The target was an AraC effector-binding domain-containing protein from Bacillales. The site in question was a surface of β-strands and their connecting loops, with a few helical residues alongside.

Target sequence: MDNCTLITKPAFNLVGISYCGPYSTFPDEAIRLQTEFLARKHELNVEMKSSLLYSPYFGNEVFATYWACFEVAHMESIPKGMVQFIIPERTYAMVTCTNKRIGEGYEQLTSWMNEQKLLKRENAVSLEIFYMDEHLEEEPVDLLIPILEQ

The starting binder, a 71-residue minibinder: NDYYANFSRDVAPELREVKKRIAGYSKEEKDEEIYKVAERFVREIAENNGSPKLDEKVVSQLADMIKKFLK

Predicted starting complex, target first:
Amino acid sequence: MDNCTLITKPAFNLVGISYCGPYSTFPDEAIRLQTEFLARKHELNVEMKSSLLYSPYFGNEVFATYWACFEVAHMESIPKGMVQFIIPERTYAMVTCTNKRIGEGYEQLTSWMNEQKLLKRENAVSLEIFYMDEHLEEEPVDLLIPILEQ
Amino acid sequence: NDYYANFSRDVAPELREVKKRIAGYSKEEKDEEIYKVAERFVREIAENNGSPKLDEKVVSQLADMIKKFLK
Repeated sequence: MDNCTLITKPAFNLVGISYCGPYSTFPDEAIRLQTEFLARKHELNVEMKSSLLYSPYFGNEVFATYWACFEVAHMESIPKGMVQFIIPERTYAMVTCTNKRIGEGYEQLTSWMNEQKLLKRENAVSLEIFYMDEHLEEEPVDLLIPILEQ
Repeated sequence: NDYYANFSRDVAPELREVKKRIAGYSKEEKDEEIYKVAERFVREIAENNGSPKLDEKVVSQLADMIKKFLK
């Protein structure tokens, strides 16, 4: 029962950019995407809900799709080349780790899910939430895997 | 460390069935069918995440990957 828990997040809105490619291109392409998105932060001319960087992702053994997004309250127009998500209310298995130990975080989280007999919701995106802070050597990251409710 | 493995659905059998289905197609017909397959995958994700509009950039990128996988 380390620092893993269940969390239910109410529905929320994201706006951002995407990348789809083979697993062998990760994490490099995820980092490049996040860097590209953060360089375009000024284009978001609506009130943002937080400064957290949200990265939904989905994939299979062939490809992964990854996003870099900010949460918004409402978006009247979406900047060119960006997309909007409405993530529905869902329950997740969650662990907090650092951006340098994401692999360890997933090992801990998936082990905990097995112990708790929690099943992943297959067609829903997972989330990585980055707590950006230029003053930290290692930034906190929440890893969220959507589960099937029992 | 393999956090990519959290993407759990095995689609390789489905893609092999696509390869069989298009074996006699022209190049143009293969490209069209592969795009439709990519579009369906993206639509399923979008619908499960409250966004009925397709991310066409993702669809195109996925179609290119499927073409490479089927070679």

All structures and binding effects described here were predicted by computation, and none was measured at the bench. Each step changed the parent, meaning the best design up to that point. The starting binder could not be placed on the target with any confidence.

## Step 1: Y4→M

With Y4→M, predicted binding held steady. Trading an aromatic ring for a flexible chain in the binder's N-terminal loop left the placement uncertain, so there were no contacts to compare. Y4 stayed.

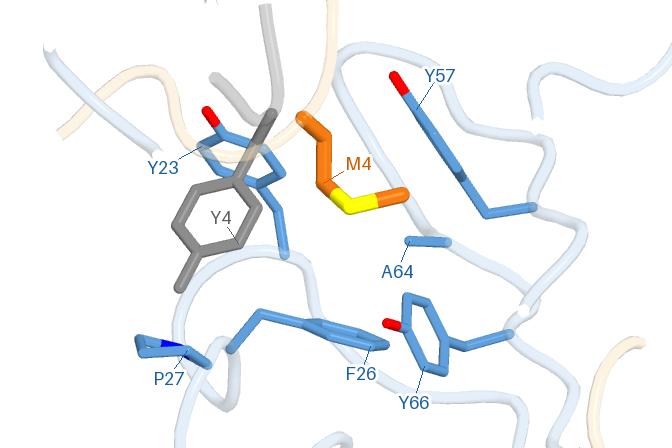
Y4→M among target Y23, F26, Y57 and Y66, with the old side chain gray, the new one orange and target residues blue. Here and below, any dashes link polar atoms that lie close in one sampled model; the discussion ignores those that don't recur across predictions.

## Step 2: Y3→V

Carrying Y3→V, the modelled complex appeared about as stable as the parent's. A small branched side chain at the neighbouring loop position gave no reliable pose either, and was set aside.

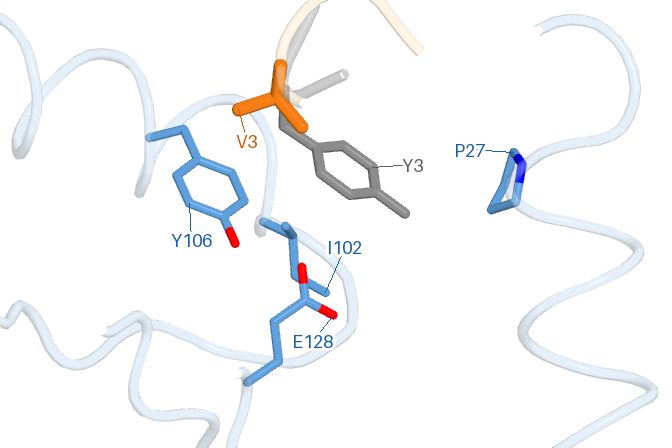
Y3→V with target P27, I102, Y106 and E128.

## Step 3: D10→N

Predicted binding after D10→N was essentially unchanged. The amide removed a negative charge farther along the loop, but the binder's position remained unresolved, and D10 was kept.

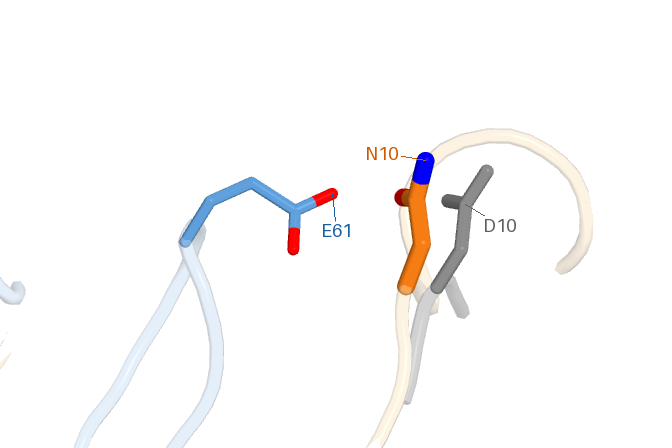
D10→N with target E61.

## Step 4: M65→Q

The M65→Q variant showed much the same computed binding. Making this hydrophobic position in binder helix 3 polar did not settle the pose, so methionine remained.

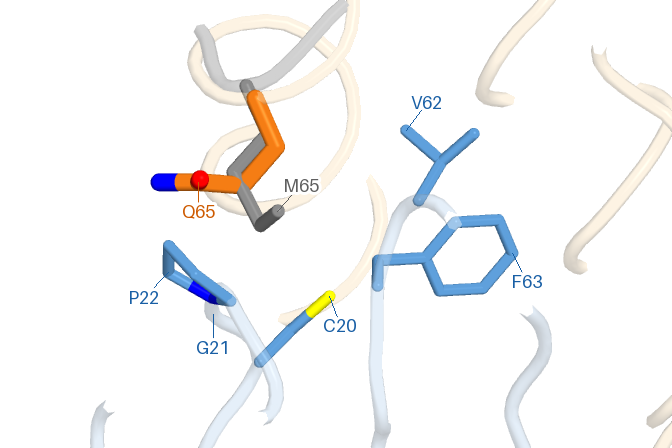
M65→Q with target C20, G21, P22 and F63.

## Step 5: Y3→F

With Y3→F, expected binding stayed level. The loop residue kept its ring and lost its hydroxyl, again without a trustworthy interface. The starting sequence was still the parent.

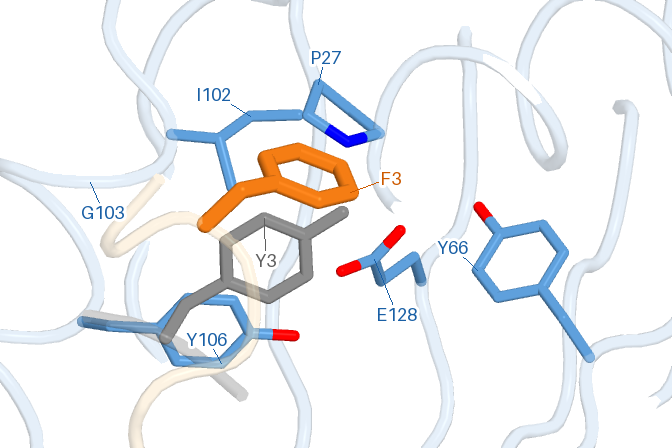
Y3→F with target P27, Y66, G103 and Y106.

## Step 6: A5→N

Carrying A5→N, the modelled complex appeared far more stable than the parent's. The binder now had a defined pose, in which its N5 lay against target N60 and hydrogen-bonded through its backbone to target K120. The amide may have suited this polar loop better than a methyl, though a backbone bond does not require asparagine, and the contacts only partly explained so large a gain. This became the parent.

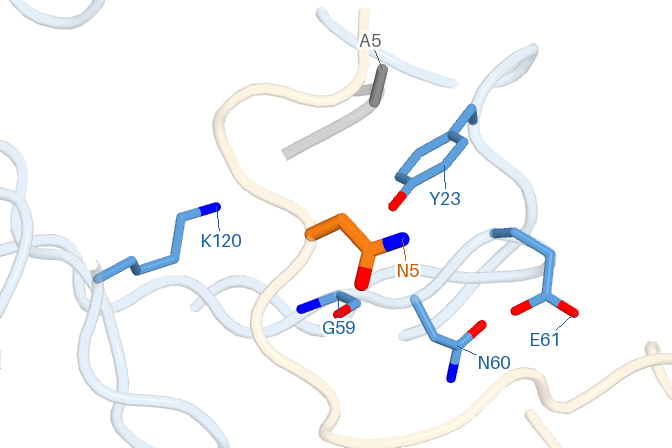
A5→N with target Y23, N60 and K120, the earlier binder superimposed on the variant.

## Step 7: F7→S and N48→E

Predicted binding after F7→S and N48→E improved. In the binder's loop, serine kept phenylalanine's contacts with target F58 and N60 and its backbone bond to G59. In helix 2, glutamate preserved the contact with target N123 and the backbone bond to R90, adding a salt bridge to that arginine.

Binder Y4 also gained contacts with target F26, Y66 and E128, while the loop lost backbone bonds to target K120 and N123. Charge pairing and a reseated loop were both plausible causes, but neither change was tested alone. Both were carried forward.

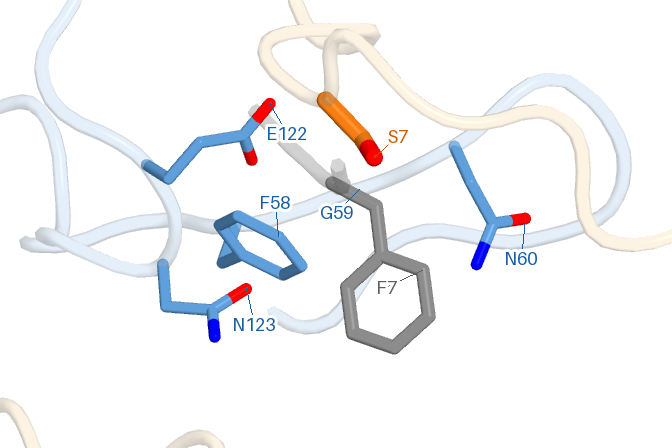
F7→S with target F58, G59 and N60.

## Step 8: S51→Q

The S51→Q variant showed better predicted binding. In the loop after helix 2, serine had touched target F85 and hydrogen-bonded to the backbone of Q84. Glutamine kept only the F85 contact, and binder Y4 lost its hydrogen bond to target E128. The contacts offered no clear explanation, although a longer side chain might cover the ring more fully. Q51 joined the parent.

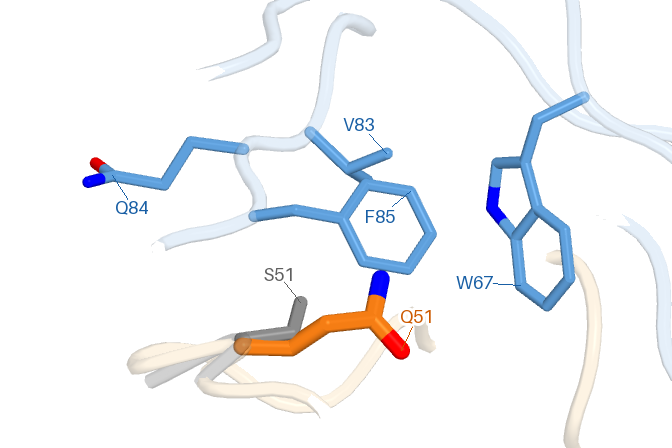
S51→Q with target W67, V83, Q84 and F85.

## Step 9: N6→Y

With N6→Y, predicted binding weakened. The binder's asparagine had nestled against target Y57 and F58, hydrogen-bonding to S126 and the backbones of Y57 and G59. Tyrosine lay instead against target T110, M113 and I145, and binder Y4 lost its backbone bond to target G59. The new packing apparently could not replace that polar network, so N6 stayed.

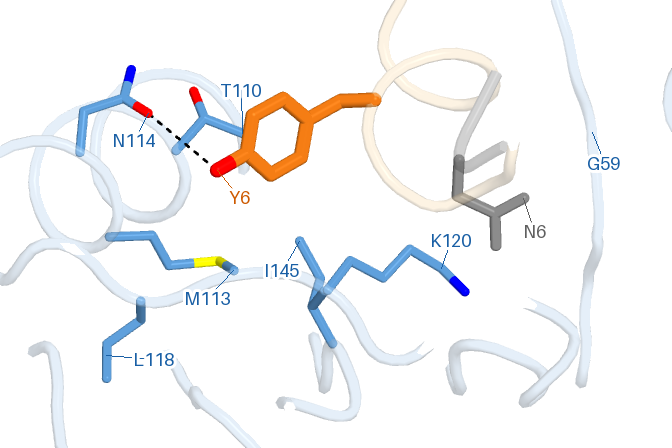
N6→Y with target G59, T110, M113 and I145.

## Step 10: Q51→A and D55→N

Carrying Q51→A and D55→N, the modelled complex appeared far less stable than the parent's. Both sat in the loop between helices 2 and 3. Alanine gave up target F85, while asparagine still touched target V83 but lost aspartate's hydrogen bond to S18. Loosening two attachments of one loop may have caused the large drop, though their shares could not be separated. Neither was kept.

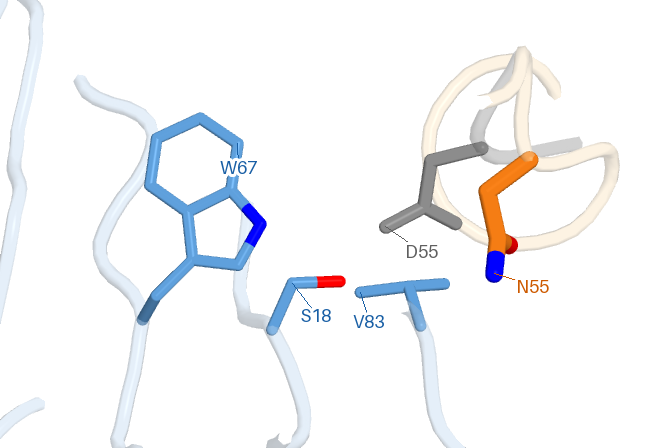
D55→N with target S18, W67 and V83.

## Step 11: D55→A

Computed binding after D55→A was reduced. Alanine held neither target S18 nor V83, and binder G50 and P52 lost their contacts with target I86 and Q84. New bonds elsewhere did not compensate, suggesting that aspartate helped seat this loop on the strands. D55 was retained.

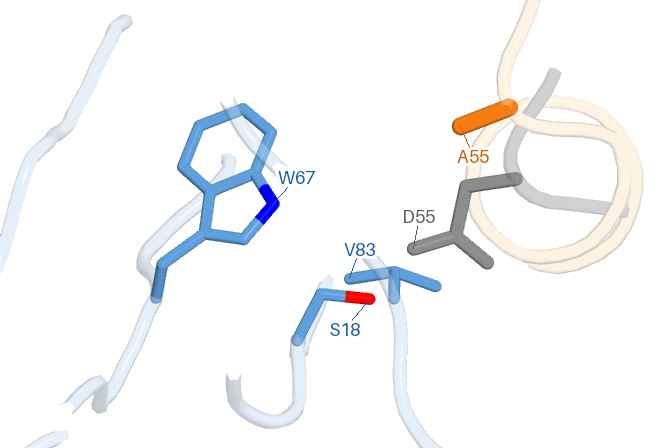
D55→A with target S18, W67 and V83.

## Step 12: Q61→L

The Q61→L variant showed roughly unchanged predicted binding. In helix 3, leucine still rested on target C20 but could not make glutamine's hydrogen bond to its backbone. Either that bond was worth little or hydrophobic contact offset its loss. The parent kept Q61.

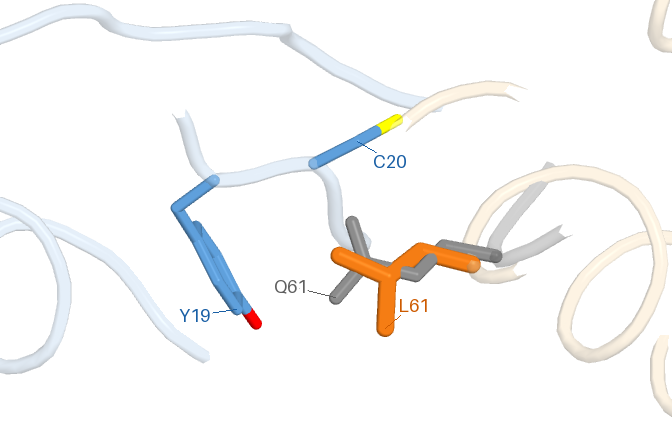
Q61→L with target Y19 and C20.

## Step 13: I45→M

With I45→M, expected binding weakened. From helix 2, isoleucine had touched target F58 and N123. Methionine kept F58 but exchanged N123 for W67, and binder N6 no longer lay against target Y57. The stiffer, branched isoleucine probably fitted this space better, and it stayed.

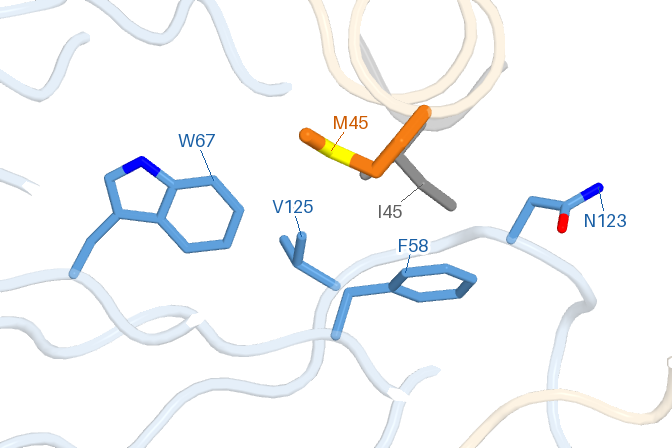
I45→M with target F58, W67 and N123.

## Step 14: Q51→M

Carrying Q51→M, the modelled complex appeared about as stable as the parent's. Methionine reached target W67 and V83 as well as F85, without an evident benefit. A long side chain over F85 may have been sufficient, whatever its polarity. Q51 remained.

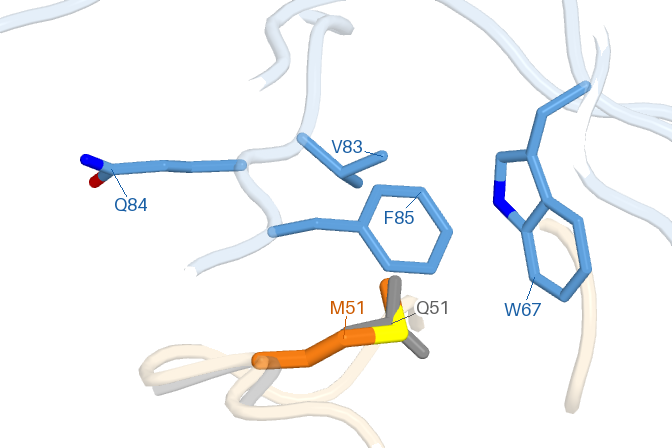
Q51→M with target W67, V83 and F85.

## Step 15: R9→S and I45→Q

Predicted binding after R9→S and I45→Q fell. The binder's loop arginine had only grazed target N60 and E61, and serine just brushed E61. Glutamine kept target F58 but lost N123, while binder N6 traded target Y57 packing and its S126 bond for bonds to N123 and A124. The resemblance to I45→M pointed toward position 45, without clearing R9→S. Both were dropped.

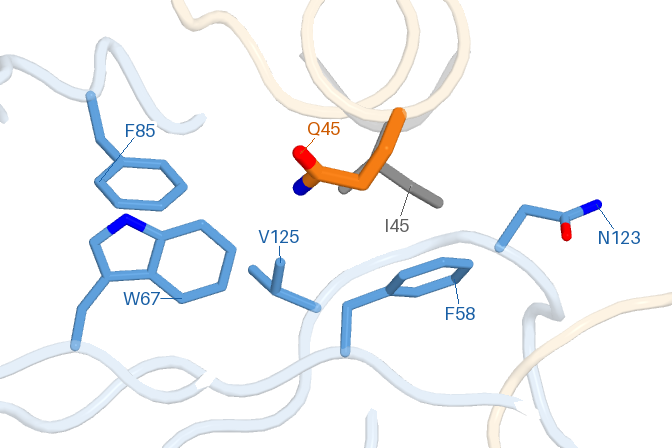
I45→Q with target F58, W67 and N123.

## Step 16: Y4→W

The Y4→W variant showed poorer computed binding. Tyrosine had sat among the target aromatics Y23, F26, Y57 and Y66, its backbone bonded to G59. Tryptophan lost Y66 and that bond, and binder S7 also lost its bond to target G59. The bulkier ring seemed to push the loop out of register, so Y4 stayed.

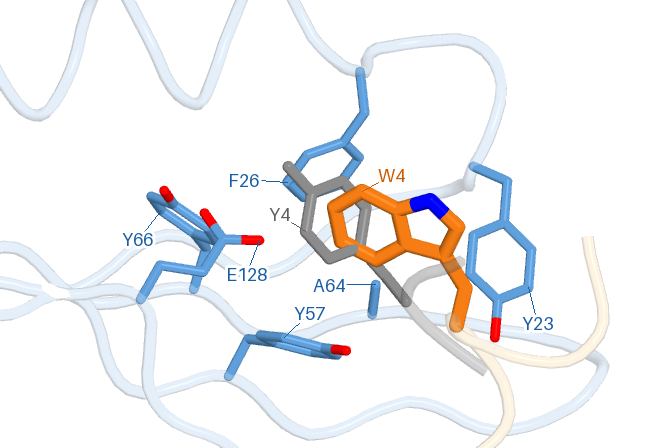
Y4→W with target Y23, F26, Y57 and Y66.

## Step 17: N6→M and I45→T

With N6→M and I45→T, predicted binding weakened. Methionine made none of asparagine's hydrogen bonds and merely skimmed target Y23, G59 and K120. The smaller threonine touched target F58 but no longer N123. Either loss could have contributed, and the pair was discarded.

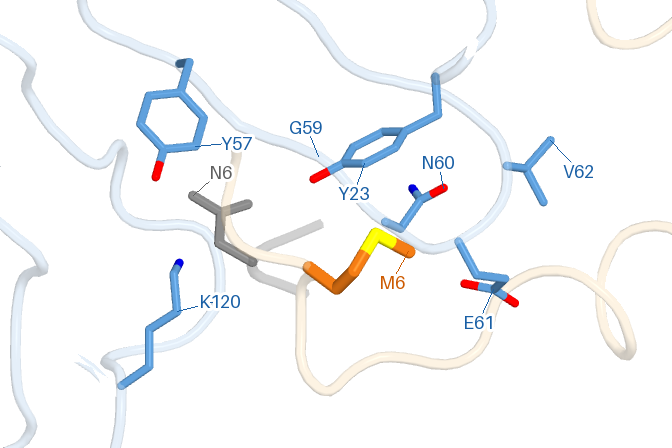
N6→M with target Y23, Y57, G59 and K120.

## Step 18: N6→D

Carrying N6→D, the modelled complex appeared less stable than the parent's. Aspartate kept the bond to target S126 and touched K120, but lost the bonds to the Y57 and G59 backbones. It has nearly asparagine's shape without the amide NH₂, which suggested that hydrogen-bond donation mattered here. N6 was kept.

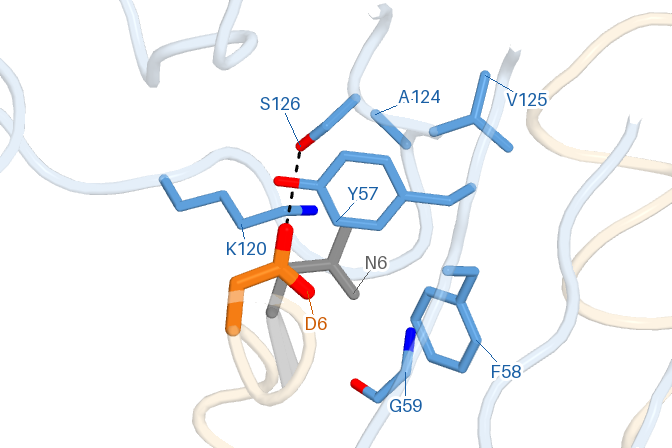
N6→D with target Y57, G59, K120 and S126.

## Step 19: Y4→E

Expected binding after Y4→E was reduced. Glutamate made only glancing contact with target Y23, Y57 and T110, and the backbone bonds from binder positions 4 and 6 to target G59 disappeared. Binder Y3 shifted onto target F26, P27 and Y66 without making up the difference. A carboxylate was presumably a poor match for this aromatic cluster, and Y4 remained.

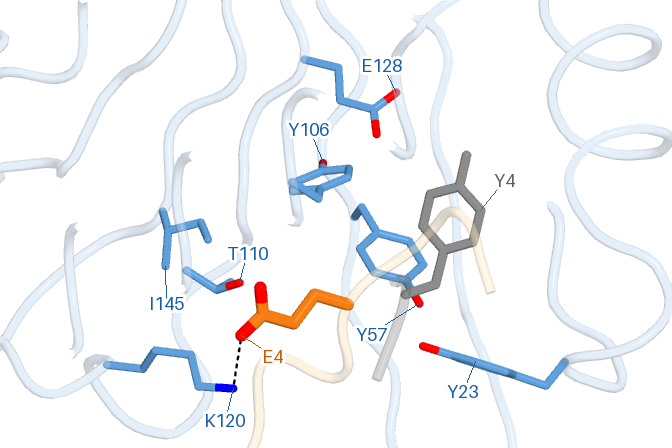
Y4→E with target Y23, Y57 and T110.

## The resulting design

The best design came from step 8 and carried A5→N, F7→S, N48→E and S51→Q. Its predicted binding was far better than the start's, with a confidently modelled interface.

Final sequence: NDYYNNSSRDVAPELREVKKRIAGYSKEEKDEEIYKVAERFVREIAEENGQPKLDEKVVSQLADMIKKFLK

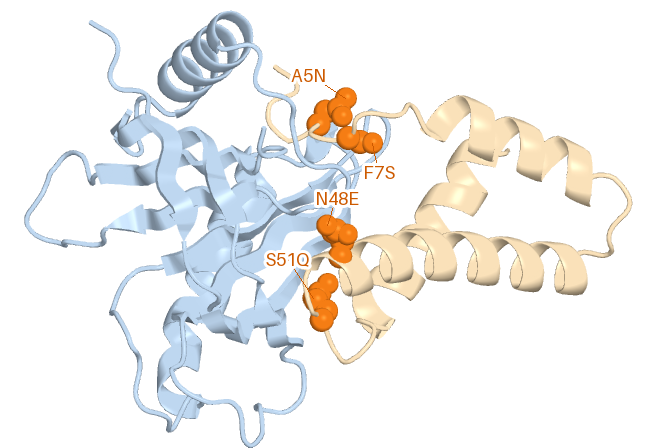
The whole final complex, with the target pale blue, the binder pale orange and side chains that differ from the start as orange spheres.

## What this target wants

The predictions favoured a binder loop whose backbone paired with target G59, with tyrosine at position 4 in the aromatic cluster and asparagines at 5 and 6. N5 brought the largest gain, while N6 supplied hydrogen bonds that no tested replacement fully reproduced. Serine sufficed at 7, at least alongside E48.

Farther along the binder, they favoured isoleucine at 45 against target F58 and N123, glutamate at 48 facing target R90, glutamine or methionine at 51 over target F85, and aspartate at 55 beside target S18. Binder N49 added hydrogen bonds, and V58, L62, M65 and F69 covered the target patch around C20, V62 and F63, though none of these was varied once a pose was defined.

The predictions argued against tryptophan or glutamate at binder position 4, replacing N6 or I45, and trimming the side chains that held the 51–55 loop. New contacts elsewhere did not repay those losses.